# Nanobody mutations against a Chloroflexota HicB family antitoxin

The target was a type II toxin-antitoxin system HicB family antitoxin from Chloroflexota.

Target sequence: MPMELSLEEHLAVPYRLVMESFEDVDGEWRRRASYPELPGCTVVGDSAVDVIDELDLLREQLIQQMFESGTPVPIPRPPLRSRPPILDEARLGFVKYLLEKGAISEHENG

Starting nanobody, numbered sequentially along the chain: DVQLVESGGGLVQPGGSLRLSCAASESIASLRQIAWYRQGPGEQRELVAVIFKGRGTYYADSVKGRFTISRDNAKNMVYLLMSNLRPEDTAVYYCNRSILGPWGQGTQVTVSS

This is the structural model for those sequences.
Amino acid sequence: MPMELSLEEHLAVPYRLVMESFEDVDGEWRRRASYPELPGCTVVGDSAVDVIDELDLLREQLIQQMFESGTPVPIPRPPLRSRPPILDEARLGFVKYLLEKGAISEHENG
Amino acid sequence: DVQLVESGGGLVQPGGSLRLSCAASESIASLRQIAWYRQGPGEQRELVAVIFKGRGTYYADSVKGRFTISRDNAKNMVYLLMSNLRPEDTAVYYCNRSILGPWGQGTQVTVSS
């Protein structure tokens, strides 16, 4: 029996989130965020919070396009039943607050 | 309540260019994304391009390098500049602010040799 997901279920599939900082050609440090398990789903920008928000919006658009076109949407894990993946506005707001207050900084080490 | 109205479609020869406009009834500066879709004859609607509030963009592979999406927050406009047009670009083009949002009437683009 095939595991055919509805669009709503596909939108609830959690993907691995990767974010990194890099030095651009102008010497400024920028962020790249991606869902590597979803082809083409990558955003680059100056603000970590904006980049993650934009990445999630891009995720939704790409999933809808693949679903409507009949292209298989990657399902690396089962869809979440109770919450969307990782983008809790309260948590994103708190990270943004800490960055604005200088309580945390982004560093290039692991 | 923001309404988006498409315009700028028309008949153009292959290799030609056309600029579509998406006019907003109110400020677009706070909109997180605005996207263009298209639907060709007998085809399903497909995502063409997205522009985000943070100015990131996305393009479908079929239009990369030929189409450019832009926004002008002062004029409350989003544009799709289409270059090197091909007959397969013939479609009704729609703009919207959400993948779940209502669809407008669209604007027809016809590329005919």
């Amino acid at each position: 029996m095939p595991m055919e997901l509805s669009l709503e279920e596909h939108l609830a599939v959690p993907y691995r989130l990767v974010m990194e900082s890099f030095e651009d050609v102008d010497g400024e440090w920028r962020r790249r965020a991606s869902y590597p398990e979803l082809p083409g789903c990558t955003v680059v920008g100056d603000s970590a919070v904006d980049v993650i928000d934009e990445l999630d919006l891009l995720r939704e658009q790409l999933i809808q396009q693949m679903f409507e076109s009949g292209t298989p949407v990657p399902i690396p894990r089962p869809p979440l039943r109770s919450r969307p993946p990782i983008l809790d506005e309260a948590r994103l707001g708190f990270v943004k607050y800490l960055l604005e207050k200088g309580a945390i900084s982004e560093h290039e080490n692991g | 309540d923001v309404q988006l109205v498409e315009s700028g479609g028309g008949l153009v020869q292959p290799g030609g260019s056309l600029r579509l406009s998406c006019a907003a009834s109110e400020s677009i500066a706070s909109l997180r994304q605005i996207a263009w879709y298209r639907q060709g004859p007998g085809e399903q609607r497909e995502l063409v391009a997205v522009i985000f509030k943070g100015r990131g963009t996305y393009y479908a592979d079929s239009v990369k390098g030929r189409f450019t999406i832009s926004r002008d927050n002062a004029k409350n406009m989003v544009y799709l500049l289409m270059s090197n047009l091909r007959p397969e670009d013939t479609a009704v083009y729609y703009c919207n602010r959400s993948i779940l949002g209502p669809w407008g009437q669209g604007t027809q683009v016809t590329v005919s040799s």

All structures and outcomes here were computed, and none was confirmed by experiment.

## Round 1: G54L/R55P

In the binder's CDR2, the G54 backbone hydrogen-bonded to target E54, which R55 only grazed. G54L/R55P reduced predicted binding, and the starting design remained the baseline. The variant had no reliable pose. The turn may need backbone angles that leucine or proline cannot easily adopt.

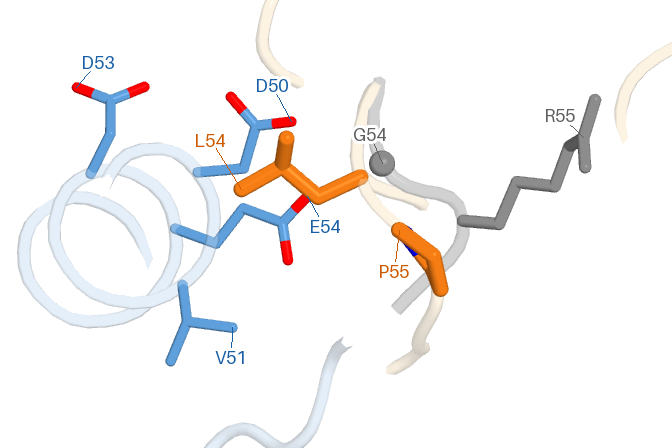
G54L/R55P overlaid on the baseline pose near target D50, D53 and E54, with old side chains gray, new ones orange and target residues blue. In every panel, a dashed line is a polar contact in that particular model; the discussion ignores those that don't recur across predictions.

## Round 2: Y58L/I99D

Binder Y58 lay against target L58 and L62, and binder I99 against target Q61 and Q64. With Y58L/I99D, the modelled interaction got much weaker, and the pair was dropped. No dependable pose emerged. Either mutation could have disturbed packing on the target helix.

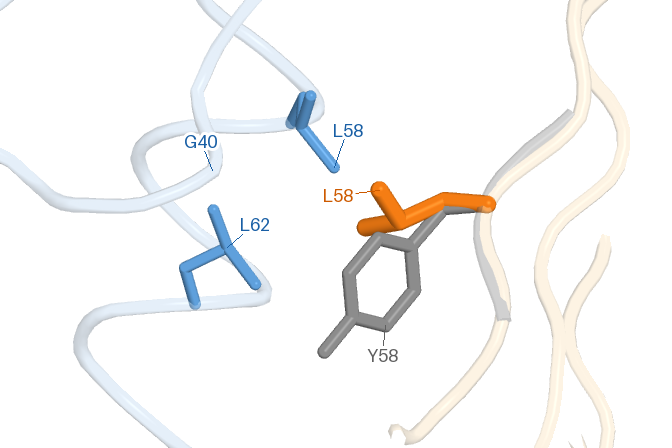
Y58L overlaid on the baseline pose beside target G40, L58 and L62.

## Round 3: F52N/G54K/I99P

This round replaced binder F52, which rested on target E54, L57 and L58, along with G54 and I99, the partners of target E54 and Q61/Q64. By the model, F52N/G54K/I99P was far less likely to bind, so the baseline stood. Its placement was uncertain. Losing two hydrophobic side chains and a flexible glycine together was plausibly too disruptive.

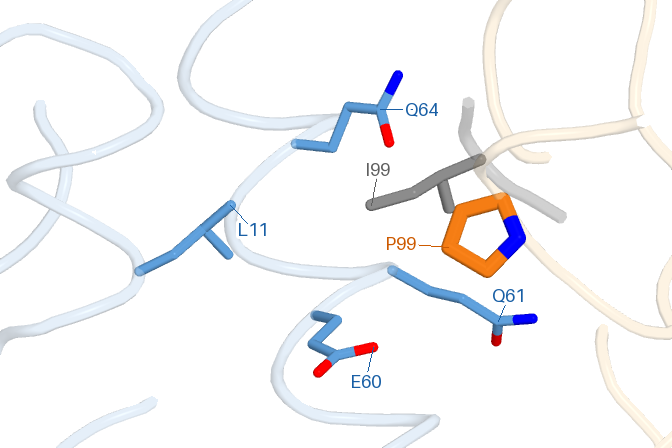
I99P with target L11, E60, Q61 and Q64.

## Round 4: Y58S/G101A

Binder Y58 covered target L58 and L62, while G101 had no consistent contact. Y58S/G101A greatly improved predicted binding and became the baseline.

The pose shifted. Binder S58 hydrogen-bonded to the backbone of target T42, and binder T57 paired backbone to backbone with target V44. Binder I99 gained packing against target Q65, although binder L47 lost its backbone bond to that residue. The small serine probably let CDR2 approach the target strand, but G101A may also have contributed.

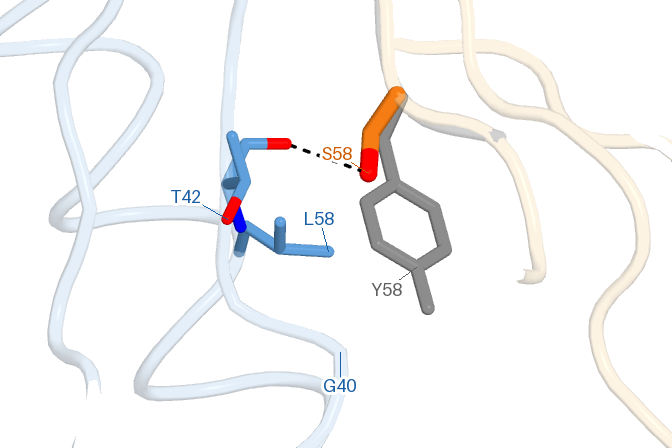
Y58S near target G40, T42 and L58, with the old binder overlaid on the new pose.

## Round 5: R32K/R55G

Binder R32, in CDR1, leaned on target L57, and R55 brushed target V44 and E54. The modelled interaction got stronger with R32K/R55G, and both were kept. K32 made no lasting contact and G55 stayed marginal, so the contacts did not explain the gain. Glycine may have eased the CDR2 turn.

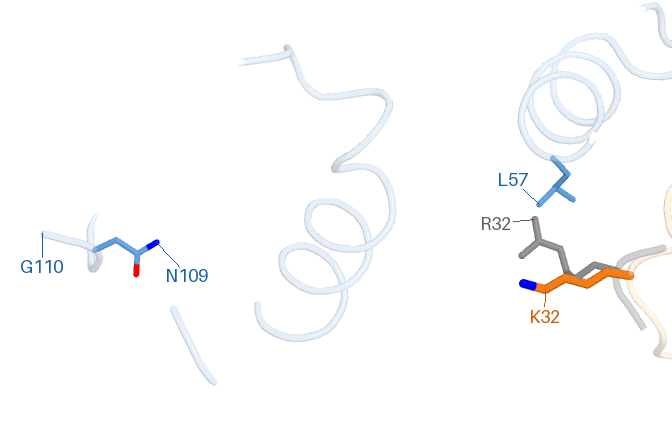
R32K with target L57, N109 and G110.

## Round 6: Q33M/K53R/S58Y

Binder Q33 hydrogen-bonded to target Q61 and S58 to the target T42 backbone, while K53 had no regular partner. Predicted binding was sharply reduced by Q33M/K53R/S58Y, which was discarded. M33 merely packed against target Q61, R53 stayed unengaged, and Y58 returned to target L58 and L62. Trading hydrogen bonds for packing likely hurt, at either site or both.

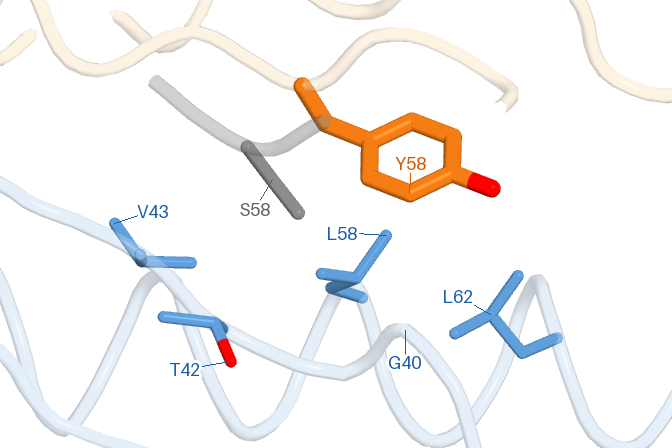
S58Y among target T42, V43, L58 and L62.

## Round 7: S98D/L100N

In CDR3, S98 had no stable target contact and L100 only skimmed target Q64. S98D/L100N made the design more likely to bind, by the model, and was carried forward. N100 hydrogen-bonded to target Q64, while D98 found no partner. An amide probably suited that glutamine better than leucine did, though an indirect effect of D98 remained possible.

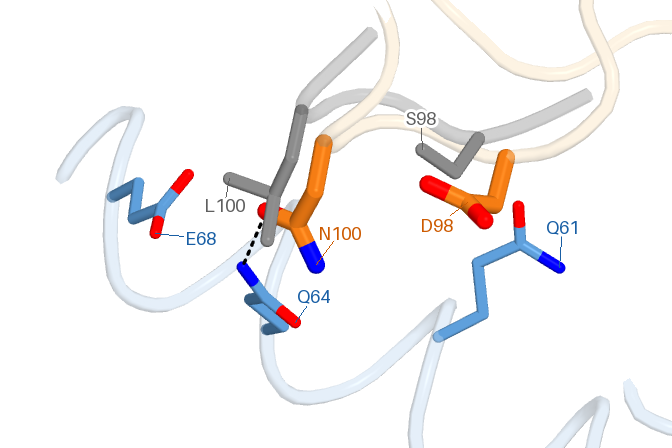
S98D/L100N with target Q61, Q64 and E68.

## Round 8: T57A/D98N

Binder T57 shared a backbone hydrogen bond with target V44, and D98 had no persistent contact. T57A/D98N weakened the modelled interaction and was not kept. A57 retained the bond and N98 remained unengaged, leaving no explanation in the contacts. Threonine's preference for extended strands or the aspartate's charge might have mattered.

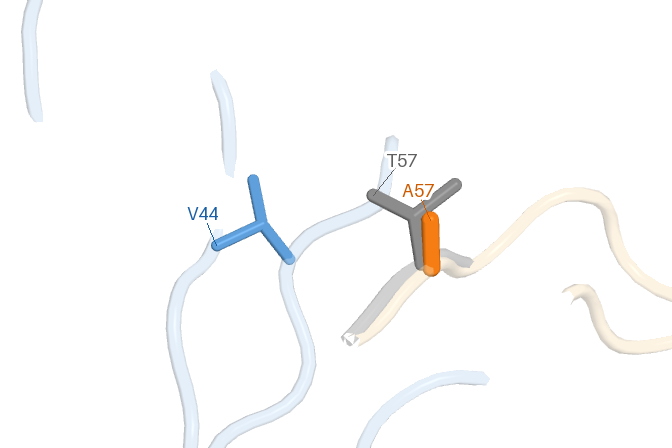
T57A beside target V44.

## Round 9: G56Y/S58T

Binder G56 sat in light contact with target V43, V44, G45 and E54, and S58 bonded to the target T42 backbone. Predicted binding was greatly reduced with G56Y/S58T, and the baseline held. The complex could not be placed reliably. Tyrosine may have overfilled the space beside the strand, or threonine's extra methyl may have crowded it.

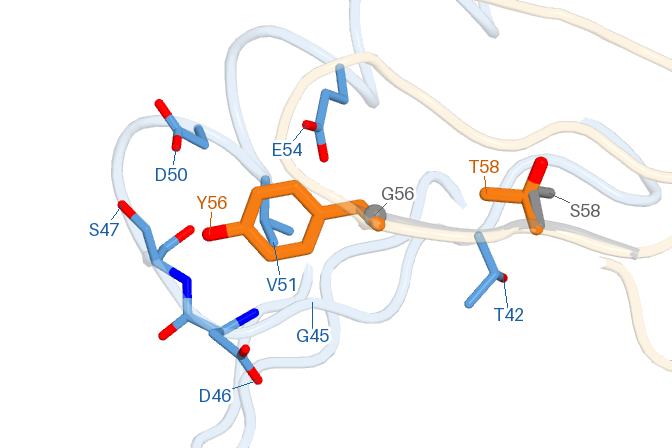
G56Y/S58T overlaid on the baseline pose near target T42, G45, V51 and E54.

## Round 10: F52Y/D98K

Binder F52 nestled against target V43, E54, L57 and L58, whereas D98 lacked a steady partner. By the model, F52Y/D98K was much less likely to bind, and it was set aside. There was no trustworthy pose to inspect. Burying a hydroxyl in a largely nonpolar patch could be costly, but the charge reversal was not tested separately.

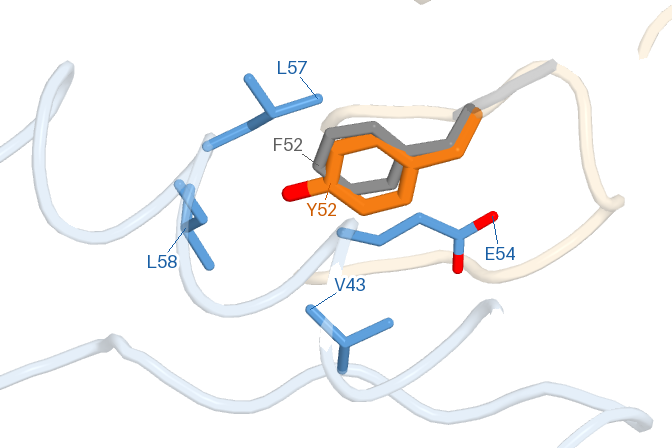
F52Y overlaid on the baseline pose among target V43, E54, L57 and L58.

## Round 11: T57L/S58Y

Binder T57 and S58 hydrogen-bonded to the target backbone at V44 and T42. The modelled interaction became far weaker with T57L/S58Y, so the baseline stayed. Binder L57 preserved the V44 bond, but Y58 exchanged the T42 bond for packing on target L58 and L62. The same exchange in round 6 pointed to tyrosine as the likelier cause.

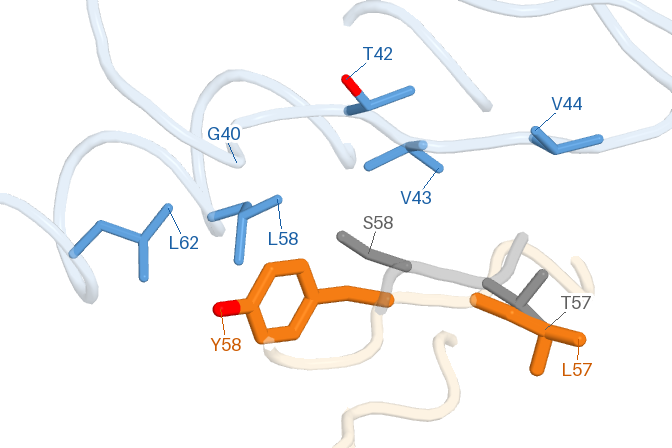
T57L/S58Y with target T42, V44, L58 and L62.

## Round 12: G56K/T57V/Y59Q

Binder G56 lightly touched target V43 through G45 and E54, T57 paired with target V44, and Y59 had no consistent contact. G56K/T57V/Y59Q strongly reduced predicted binding and was dropped. Its pose was unresolved. As in round 9, a large side chain at binder position 56 may not have fitted, although neither round isolated it.

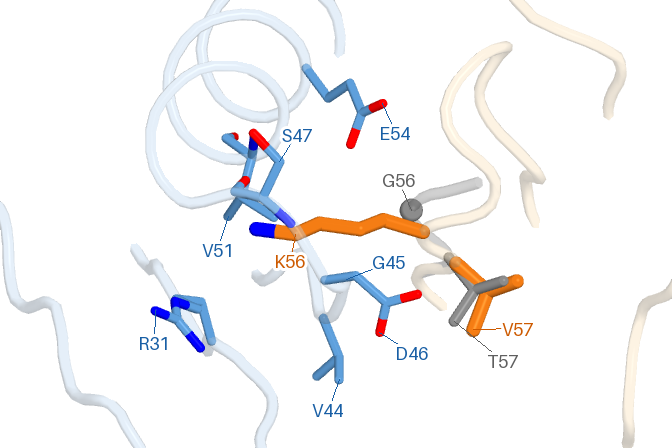
G56K/T57V overlaid on the baseline pose near target V44, G45, D46 and E54.

## Round 13: F52A/D98N

Binder F52 bridged target V43 on the strand and E54, L57 and L58 on the helix, while D98 was unengaged. The model made F52A/D98N far less likely to bind, and it was rejected. No clear pose resulted. Alanine presumably left a gap where the ring had been, though D98N, also present in round 8, could have added to the loss.

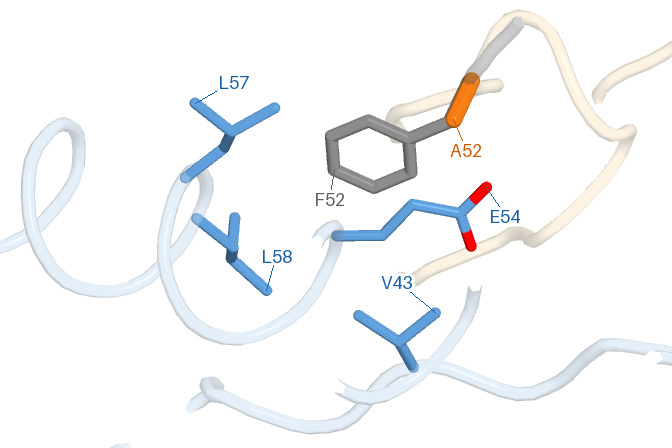
F52A overlaid on the baseline pose with target V43, E54, L57 and L58.

## Round 14: F52M/T57F

Binder F52 occupied that same patch, and T57 held its backbone bond to target V44. F52M/T57F left the modelled interaction much weaker and was not retained. M52 packed only against target E54, while F57 kept the bond and added packing on target V44. Flexible methionine apparently could not replace the ring's broad hydrophobic surface.

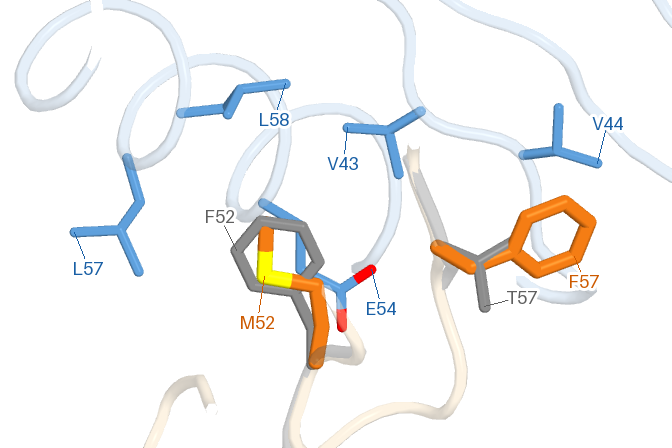
F52M/T57F with target V43, V44, E54, L57 and L58.

## Round 15: T57L/D98H/I99Q

Binder T57 paired with target V44, D98 had no regular contact, and I99 rested on target Q64 and Q65. Predicted binding was improved by T57L/D98H/I99Q, which became the baseline.

Q99 packed against target Q61 and Q64, hydrogen-bonding to the Q61 backbone and to Q64. Binder L57 kept the strand pairing, H98 stayed unengaged, and binder Y37 lost its bond to target Q61. Glutamine's ability to both pack and hydrogen-bond plausibly suited this polar stretch, but its share of the gain was not isolated.

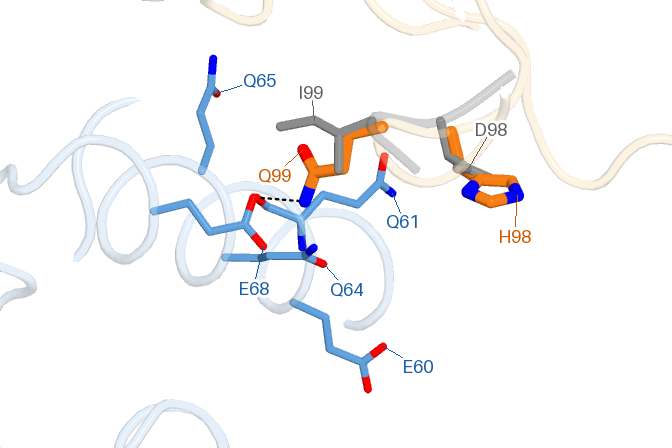
D98H/I99Q near target Q61, Q64, Q65 and E68.

## Round 16: Q33I/G55F

Binder Q33 hydrogen-bonded to target Q61, and G55 grazed target V44 and E54. With Q33I/G55F the design was less likely to bind, by the model, and the baseline stood. I33 packed against target L57, as did K32, while F55 remained peripheral. Binder Q99 lost its contacts with target Q61 and its bond to Q64, instead touching Q65 and bonding to E68. The added packing probably did not repay the disrupted hydrogen bonds.

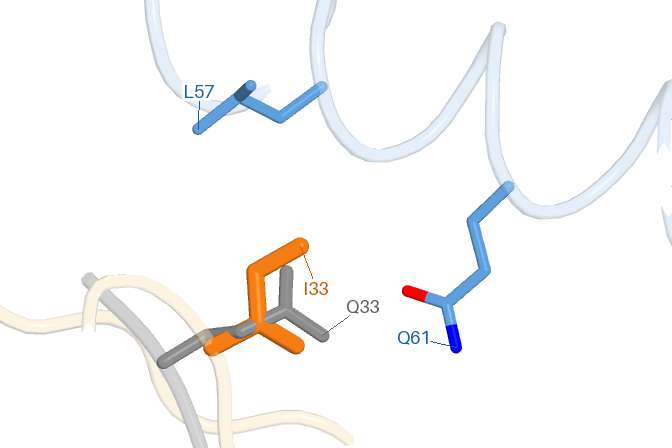
Q33I with target L57 and Q61.

## The final design and what the predictions favored

The best design came from round 15 and carried R32K/R55G/T57L/Y58S/S98H/I99Q/L100N/G101A. Its predicted binding was greatly improved over the start, and its interface was modelled with confidence.

Final sequence: DVQLVESGGGLVQPGGSLRLSCAASESIASLKQIAWYRQGPGEQRELVAVIFKGGGLSYADSVKGRFTISRDNAKNMVYLLMSNLRPEDTAVYYCNRHQNAPWGQGTQVTVSS

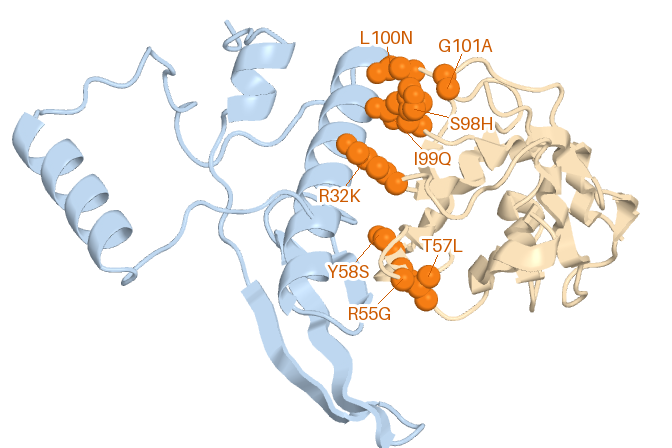
The whole final complex, with the target pale blue, the binder pale orange and side chains that differ from the start as orange spheres.

In CDR2, the predictions favored phenylalanine at binder position 52, against target V43, E54 and L57, and glycines at 54 and 56, whose backbones bonded to target E54. They also favored a small serine at 58 to reach the target T42 backbone. Binder position 57 paired with target V44 through its backbone and accommodated threonine or leucine.

Along the target's glutamine-rich helix, the predictions favored amides: binder Q33 for target Q61, Q99 for Q61 and Q64, and N100 for Q64. In the final model, the backbones of framework R45 and L47 also bonded to target Q65, and framework Q44 lay against target S69.

The predictions disfavored designs that replaced binder F52 or Q33, put large side chains at 54 or 56, or restored tyrosine at 58. Because every round combined mutations, these preferences for individual positions remained inferences.